Engineer: I have a target and a starting minibinder. The target is a RelE/StbE-family toxin from Pseudomonadota, the toxin half of a toxin-antitoxin pair.

Target: MRLRWTRPALRDLSDIHAYIAERDTAAALRVIRLLRAQADGLAVHSHMGREGLVEGARELVVPGLPFLIAYRVTEEFVDILALRHGARLWPGRLPAT

Starting binder: DEEELETLLILFPIYIAENFPDLIPFDEDESDEEIIEIFKEKFKKHPKEIKKVLKKYFKKFGLSEELYNKFIKYIEKLIKQ

Structure prediction before any mutation:
């Protein structure tokens, strides 16, 4: 399958880069490379993520980082729809310990 | 390395499009591939103007002049292919 980044997802990517780069320029690029690599892996293993809250969308929790990749799978494409960070990854309440 | 340069090629056309729409105008529906092609076309036609904007962003994000020069050379190679 072919991978595509939607414009909203590219905006999310640039926002993540800018947020991290305020503290650590090298870490910002490393995080973006990791997110890109995880997204590229979805073109090969498109059902690796879980079903998302929105019908037809899937979500991959990025290992080792507080990020989620929202994507959809069609006949020809894996479309990266959004990137989410932190508390915005979880529905309304955090899990109890 | 080449992965780092590819990462920059995804990021910087978006920074320019979002903050300098007169340089890289594009539709809300465009994908990364289309945005990169528009960027390459604009770079070919207006290299001095785009280089100035890229240099401002490299300074803003604390990226080295060495990396900037490598990125410019990388873009120039892509355009000539």
């Amino acid at each position: 399958m072919r991978l595509r980044w939607t414009r909203p997802a590219l905006r999310d990517l640039s926002d993540i880069h800018a947020y991290i780069a305020e503290r650590d320029t090298a870490a910002a690029l490393r995080v973006i490379r990791l997110l890109r690599a995880q997204a590229d892996g979805l073109a090969v293993h498109s059902h690796m993520g879980r079903e998302g809250l929105v019908e037809g969308a899937r979500e991959l929790v990025v290992p080792g980082l507080p990020f989620l990749i929202a994507y959809r799978v069609t006949e020809e494409f894996v479309d990266i729809l959004a990137l989410r960070h932190g508390a915005r990854l979880w529905p309304g309440r955090l899990p109890a310990t | 390395d080449e992965e780092e340069l590819e990462t920059l090629l995804i990021l910087f056309p978006i920074y320019i499009a979002e903050n300098f729409p007169d340089l890289i105008p594009f539709d809300e529906d465009e994908s990364d591939e289309e945005i990169i092609e528009i960027f390459k076309e604009k770079f070919k036609k207006h290299p001095k103007e785009i280089k100035k904007v890229l240099k401002k962003y490299f300074k803003k994000f604390g990226l080295s002049e060495e990396l900037y020069n490598k990125f410019i050379k990388y873009i120039e190679k892509l355009i000539k292919q």

How does the starting design sit?

Analyst: Mostly through its first helix, laid against the target's helices. The binder's L8 touches the target's L29, L11 sits among L13, S14, H17 and I32, and Y15 packs on S14 and H17 while hydrogen-bonding to H17 and nearby backbone. Acids face the target's many arginines: D1 and E3 pair with R33, E6 with R36, E18 with R7 and R11, E28 with R7, E33 with R2. Near the binder's far end, F61 covers H17, A18 and A21, and L63 touches T25. Structures and outcomes alike are computed: a prediction model's judgement of the interface, not a lab assay, labels every mutant.

Engineer: Start with E33Q/L63Q. How does it fare against the starting design?

Analyst: E33 makes a salt bridge with the target's R2, and L63 packs on T25. The mutant is predicted to fare about equally, so the starting design stays the current lead. Q33 merely sits near R2, L3 and R4, while Q63 still packs on T25. The R2 salt bridge, probably solvent-exposed, seems to be worth little.

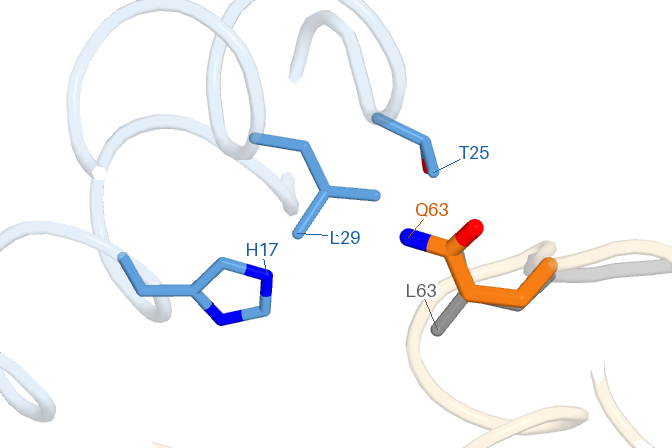
Close-up of L63Q, with the old side chain gray, the new one orange and the target's H17, T25 and L29 blue. These views use one predicted model apiece and draw its polar contacts as dashes; a bond that most other predictions lack is treated as absent in the text.

Engineer: Does E30A/L63Y compromise binding?

Analyst: E30 lies near the target's T6 and R7 without a firm contact; L63 packs on T25. No, the prediction is an improvement, and both edits carry forward. Y63 now packs on H17, T25 and L29, and its side chain hydrogen-bonds to H17 and to the backbone of T25. A30 pairs backbone to backbone with W5. Some contacts go, including D1's salt bridge with R33. Tyrosine's ring and hydroxyl plausibly help, but the two edits aren't separated.

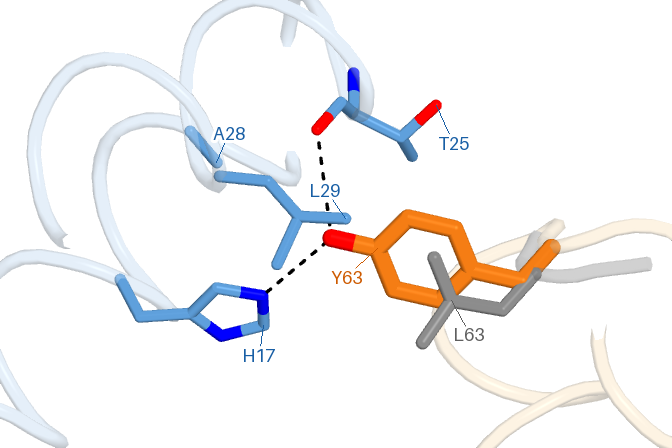
Close-up of L63Y with the target's H17, T25, A28 and L29.

Engineer: On that lead, is predicted binding higher or lower after I10L/L11N/Y15F?

Analyst: I10 packs on the target's R36, L11 on S14 and H17, and Y15 packs on S14 and H17 while hydrogen-bonding to H17 and to the backbone of S14 and A18. Lower. The pose shifts: L10 is only near R36, N11 turns to I32 and R36, and F15 keeps ring contacts with L13, S14 and H17 but no hydrogen bonds. Losing the hydroxyl is a likely factor, though three edits share the blame.

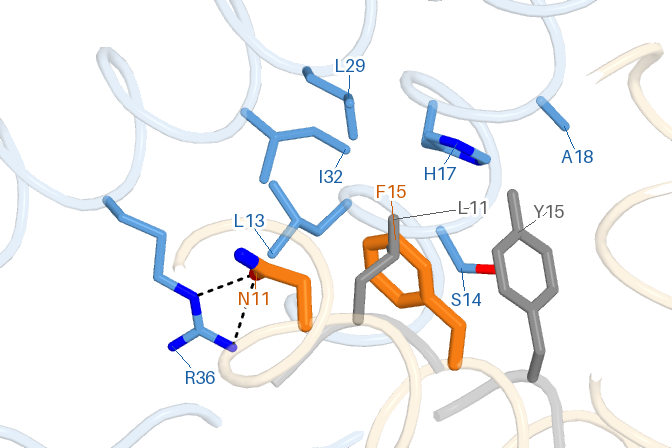
Close-up of Y15F and L11N with the target's L13, S14, H17, A18, L29, I32 and R36.

Engineer: How does E6K/L8W/Y63F compare with the current lead?

Analyst: E6 sits near the target's R36, L8 packs on L29, and Y63 holds H17, T25 and L29. The mutant is predicted to fare far worse. The model finds no dependable placement, so there are no new contacts to read. A lysine facing R36 and a bulky tryptophan at L29 are both plausible problems, but nothing here separates them from Y63F.

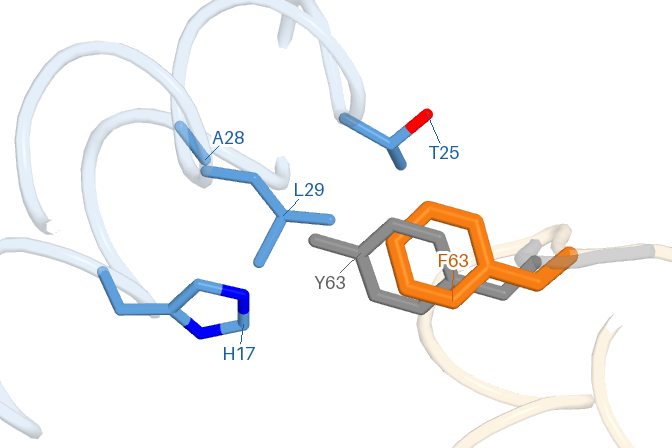
Close-up of Y63F, laid onto the earlier design's pose, with the target's H17, T25, A28 and L29.

Engineer: Does E18K/Y63F compromise binding?

Analyst: E18 packs on the target's R11 and forms a salt bridge with it; Y63 makes the contacts just described. Yes, by a large margin in the prediction. K18 finds S14 and D15 instead, and F63 keeps only L29, losing H17 and T25. Placing a positive charge beside R7 and R11 probably hurts, as may the missing hydroxyl at 63; the shares are unknown.

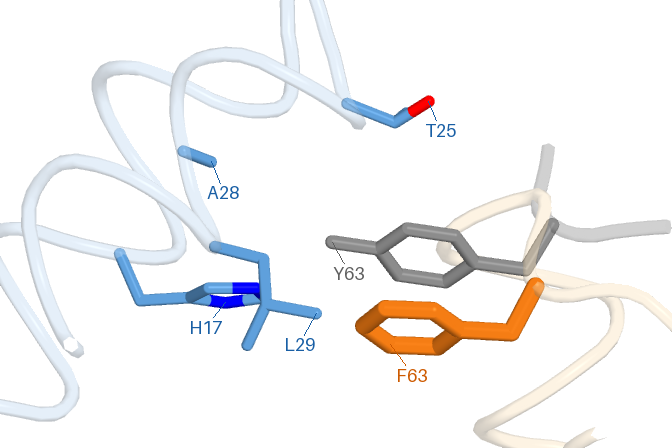
Close-up of Y63F with the target's H17, T25, A28 and L29.

Engineer: A single edit now, I14T. Is predicted binding higher or lower?

Analyst: I14 packs on the target's L10. Neither; it's essentially the same, and the current lead stands. T14 still packs on L10, E28 gains a salt bridge with R11, and F61 reaches A21. Threonine is smaller, but it seems to keep enough surface against L10.

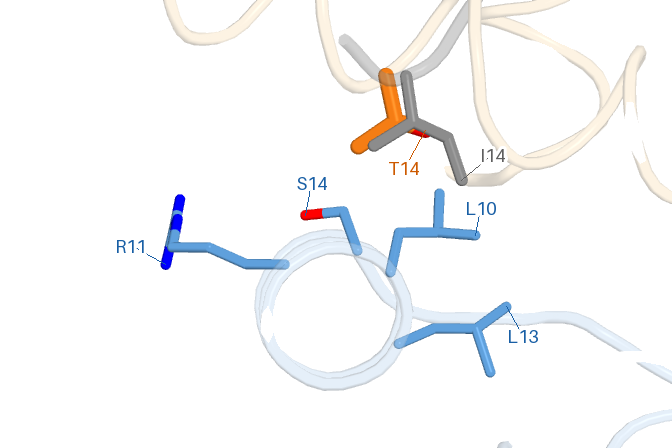
Close-up of I14T with the target's L10, R11, L13 and S14.

Engineer: How does E4G/E18D fare?

Analyst: E4 packs on the target's L29 through the carbon part of its side chain, and E18 bridges to R11. The mutant is predicted to fare worse. G4 has no steady contact, and E3 no longer packs on R33. D18 still pairs with R7 and R11, so the loss more likely comes from glycine, which has no side chain and tends to loosen helices. That remains an inference, since the edits came together.

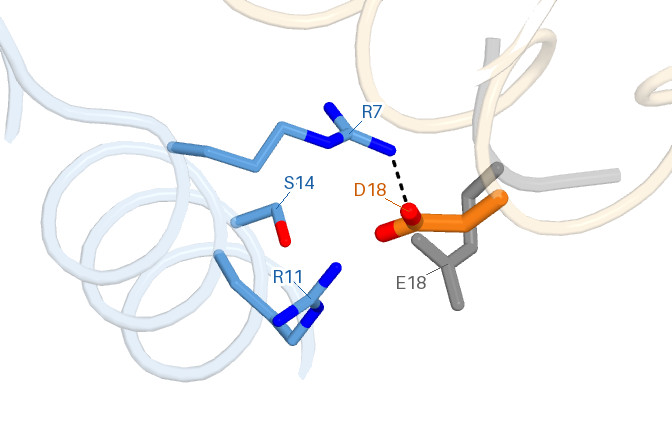
Close-up of E18D with the target's R7, R11 and S14.

Engineer: Does T7W compromise binding?

Analyst: T7 is a small residue packing on the target's I32. Yes, severely, according to the prediction, and this edit stands alone. No reliable pose emerges, so there are no contacts to compare. Tryptophan is probably too large for the space between the helices.

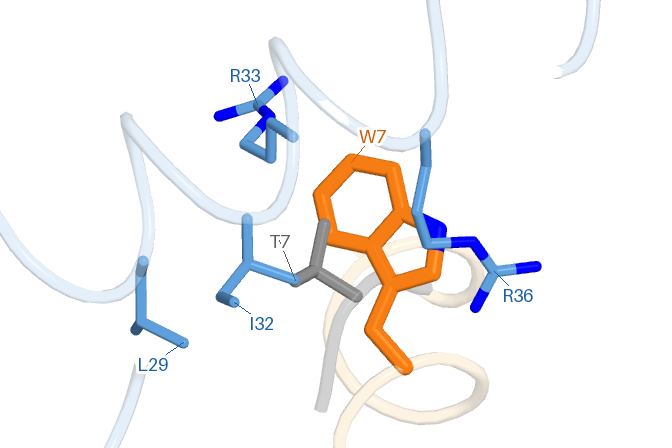
Close-up of T7W with the target's L29, I32, R33 and R36.

Engineer: Is predicted binding higher or lower after E4F/S31E/Y63Q?

Analyst: E4 packs on the target's L29, S31 sits near L3 and R4, and Y63 holds H17, T25 and L29. Much lower. Again the model settles on no trustworthy pose. Q63 gives up the aromatic ring and F4 adds bulk by L29; either could matter, and the trial can't say which.

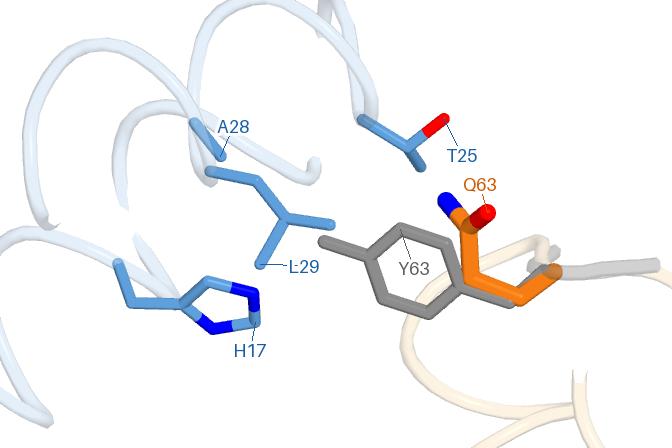
Close-up of Y63Q, laid onto the earlier design's pose, with the target's H17, T25, A28 and L29.

Engineer: How does D29I compare with the current lead?

Analyst: D29, in the loop before the second helix, packs on the target's T6. The mutant is predicted to fare better, and I29 carries forward. It packs on R4, T6 and D79, and E28 next door gains a backbone-to-backbone hydrogen bond with R7. Swapping a small charged side chain for a larger greasy one likely covers more of the strand surface.

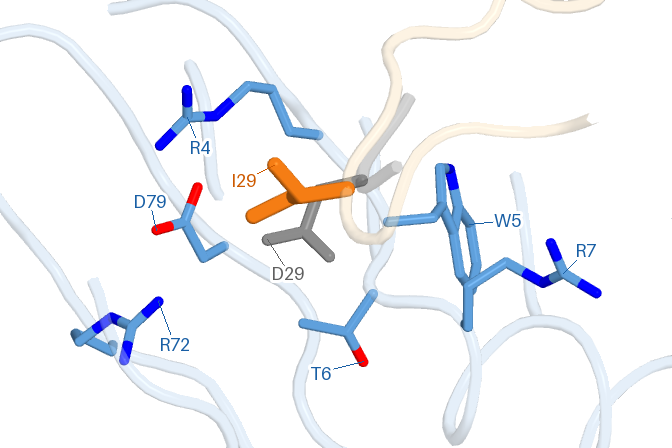
Close-up of D29I with the target's R4, W5, T6, R7, R72 and D79.

Engineer: With I29 in place, does E3I/L11D compromise binding?

Analyst: E3 packs on the target's R33 and bridges to it; L11 packs on S14 and H17. Yes, and the predicted drop is large. I3 is only near R33, D11 keeps just H17, and Y15 loses its contacts with S14 and its hydrogen bond to H17. A charge in a greasy spot is the likelier culprit, though E3I isn't ruled out.

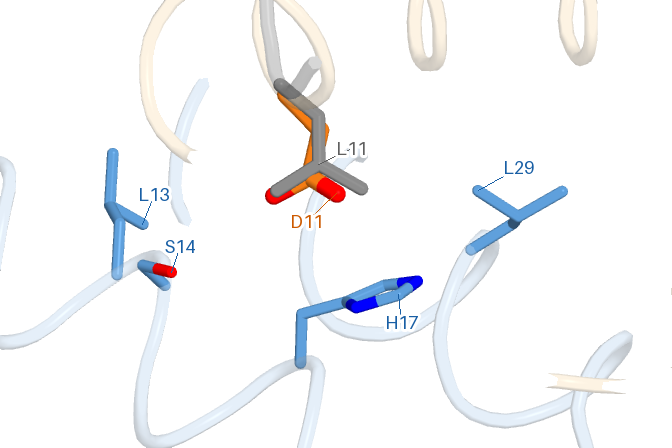
Close-up of L11D with the target's L13, S14, H17 and L29.

Engineer: Is predicted binding higher or lower after A17S/F26L/D32E?

Analyst: A17 is near the target's R7 without gripping it. F26 packs on R7 and L10, with a backbone hydrogen bond to R7. D32 hydrogen-bonds to W5 and bridges to R36, with D40's like charge close by. Higher, so all three edits carry forward. Yet L26 lets go of L10, E32 keeps R36 but loses W5, and S17 changes nothing visible. The contacts don't explain the gain.

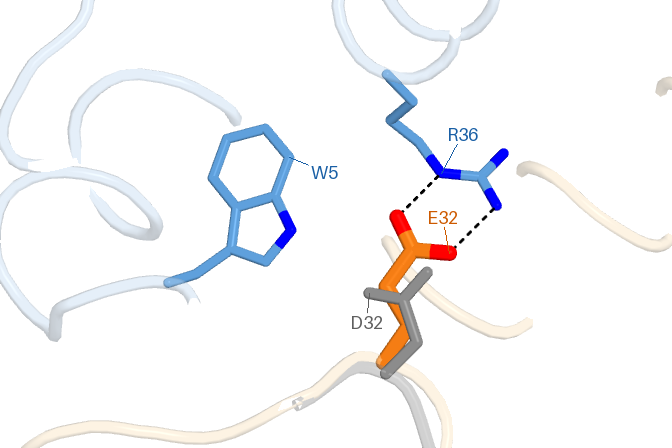
Close-up of D32E with the target's W5 and R36.

Engineer: How does E3D/F61Q fare against this lead?

Analyst: E3 packs on the target's R33 and bridges to it; F61 packs on H17 and A18. The two are predicted to fare about equally, so the lead is unchanged. D3 still packs on R33 without the salt bridge, and Q61 keeps H17 only. Both sites seem to tolerate a weaker hold, perhaps because they lie toward the edge.

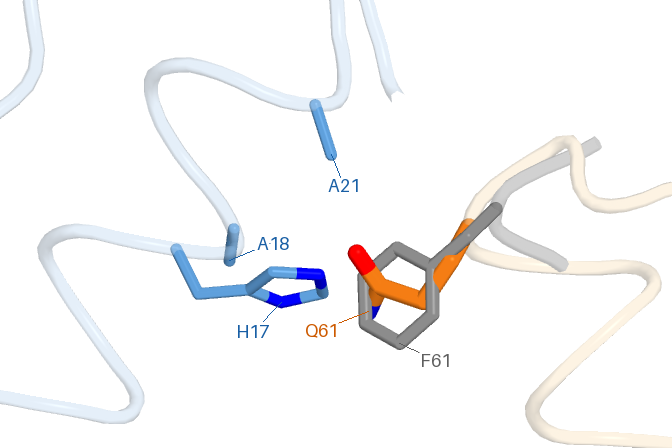
Close-up of F61Q with the target's H17, A18 and A21.

Engineer: Does E18Q/S31T compromise binding?

Analyst: E18 bridges to the target's R7 and R11; S31 is merely near R2, L3 and R4. No, the prediction matches the current lead, which stays. Q18 still packs on R11 and hydrogen-bonds to S14, while T31 sits much as before. A neutral polar residue at 18 apparently suffices, whereas the mutant with lysine there fared badly.

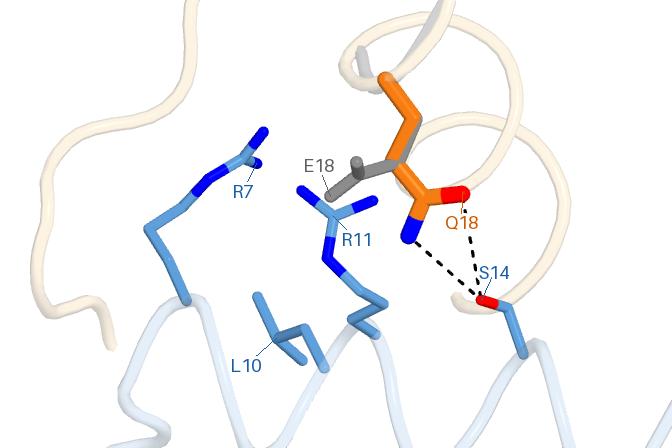
Close-up of E18Q with the target's R7, L10, R11 and S14.

Engineer: Is predicted binding higher or lower after L54A/F61Q?

Analyst: L54 has no steady contact with the target, and F61 packs on H17 and A18. Neither; it's about the same, with no change of lead. A54 remains clear of the target and Q61 again keeps H17. L11 shifts from S14 toward I32, and Y15 loses S14. F61's ring seems dispensable here too.

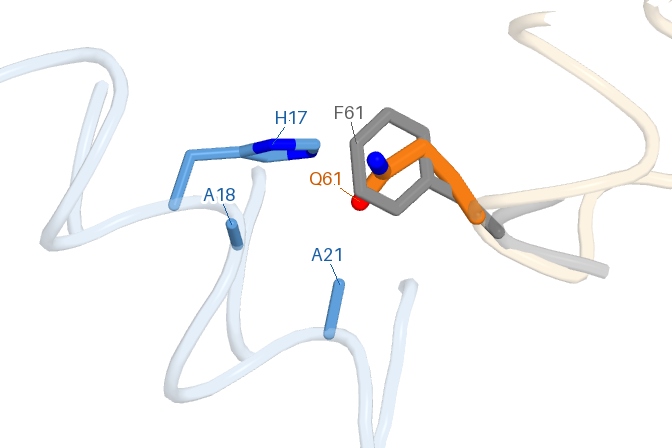
Close-up of F61Q with the target's H17, A18 and A21.

Engineer: How does I14T/D27P/K56E fare?

Analyst: I14 packs on the target's L10, D27 is only near R7, and K56 makes no steady contact. It's predicted to fare about equally, and the lead holds. T14 still packs on L10; P27 and E56 are no more engaged than their predecessors. Threonine again looks adequate against L10.

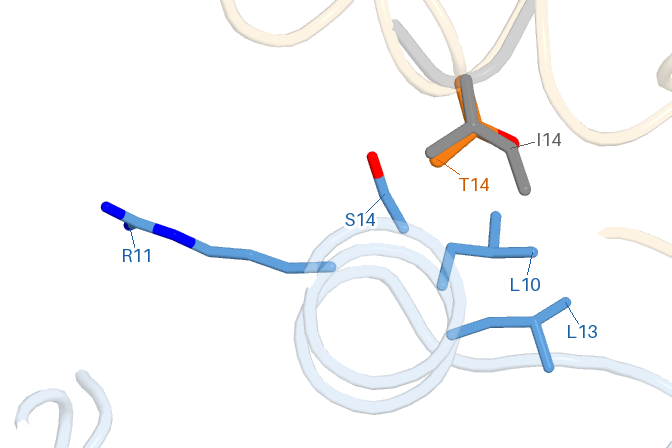
Close-up of I14T with the target's L10, R11, L13 and S14.

Engineer: And does I14K/E32L compromise binding?

Analyst: I14 packs on the target's L10; E32 bridges to R36 near D40. Yes, it's predicted to be worse, so the lead stays. K14 touches L10 and R11, but its charge sits close to R7 and R11. L32 packs on W5 and R36 without the salt bridge. Repulsion at 14 is a likely cost, though E32L may contribute.

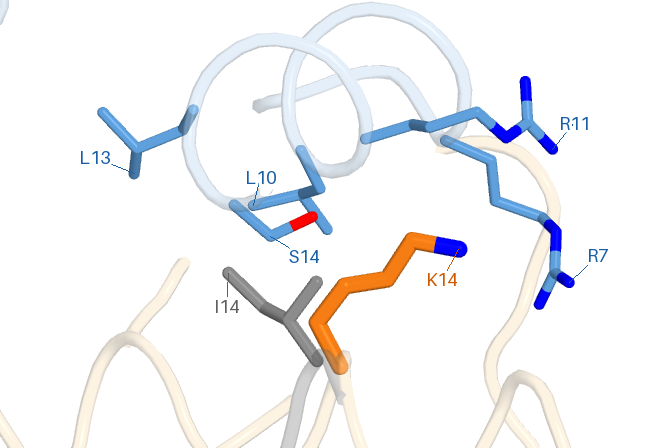
Close-up of I14K with the target's R7, L10, R11, L13 and S14.

Engineer: Which design comes out on top?

Analyst: The lead carrying A17S/F26L/D29I/E30A/D32E/L63Y, predicted to be far better than the starting design.

Final binder: DEEELETLLILFPIYISENFPDLIPLDEIASEEEIIEIFKEKFKKHPKEIKKVLKKYFKKFGYSEELYNKFIKYIEKLIKQ

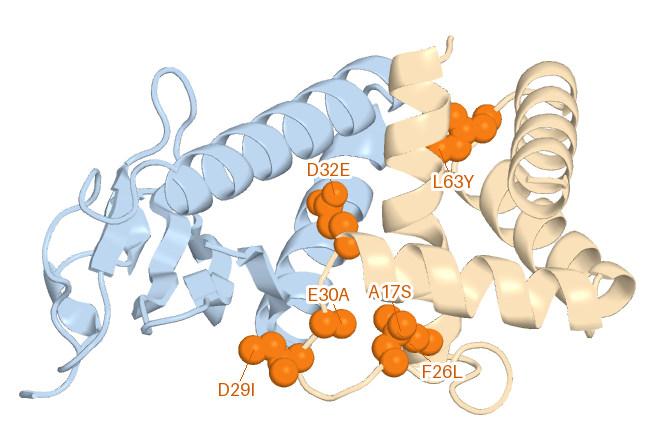
The whole final complex, target pale blue and binder pale orange, with side chains that differ from the start as orange spheres.

Engineer: So what does this target want from a binder?

Analyst: The predictions favor a first helix with a greasy, well-fitted face: L8 on the target's L29, L11 by S14 and H17, and a small residue at 7, where tryptophan alone is ruinous. At 14, isoleucine or threonine serves against L10. Tyrosines look valuable at 15 and 63, pairing a ring with hydrogen bonds around H17, though every change there came with others. I29 has the clearest support, since that edit was tested alone.

Around the arginines, acids or neutral polar residues suit the binder. No single salt bridge looks indispensable: the mutants that lost those at 33, 3 and 18 held level. What to avoid is added positive charge facing R7, R11 or R36, since every mutant with a lysine there fared worse, always alongside other edits. Polar or charged replacements at 11 and glycine or phenylalanine at 4 also appear only in losing combinations, so treat them as cautions. Position 61 is forgiving, and glutamate at 32 is reasonable but unproven on its own.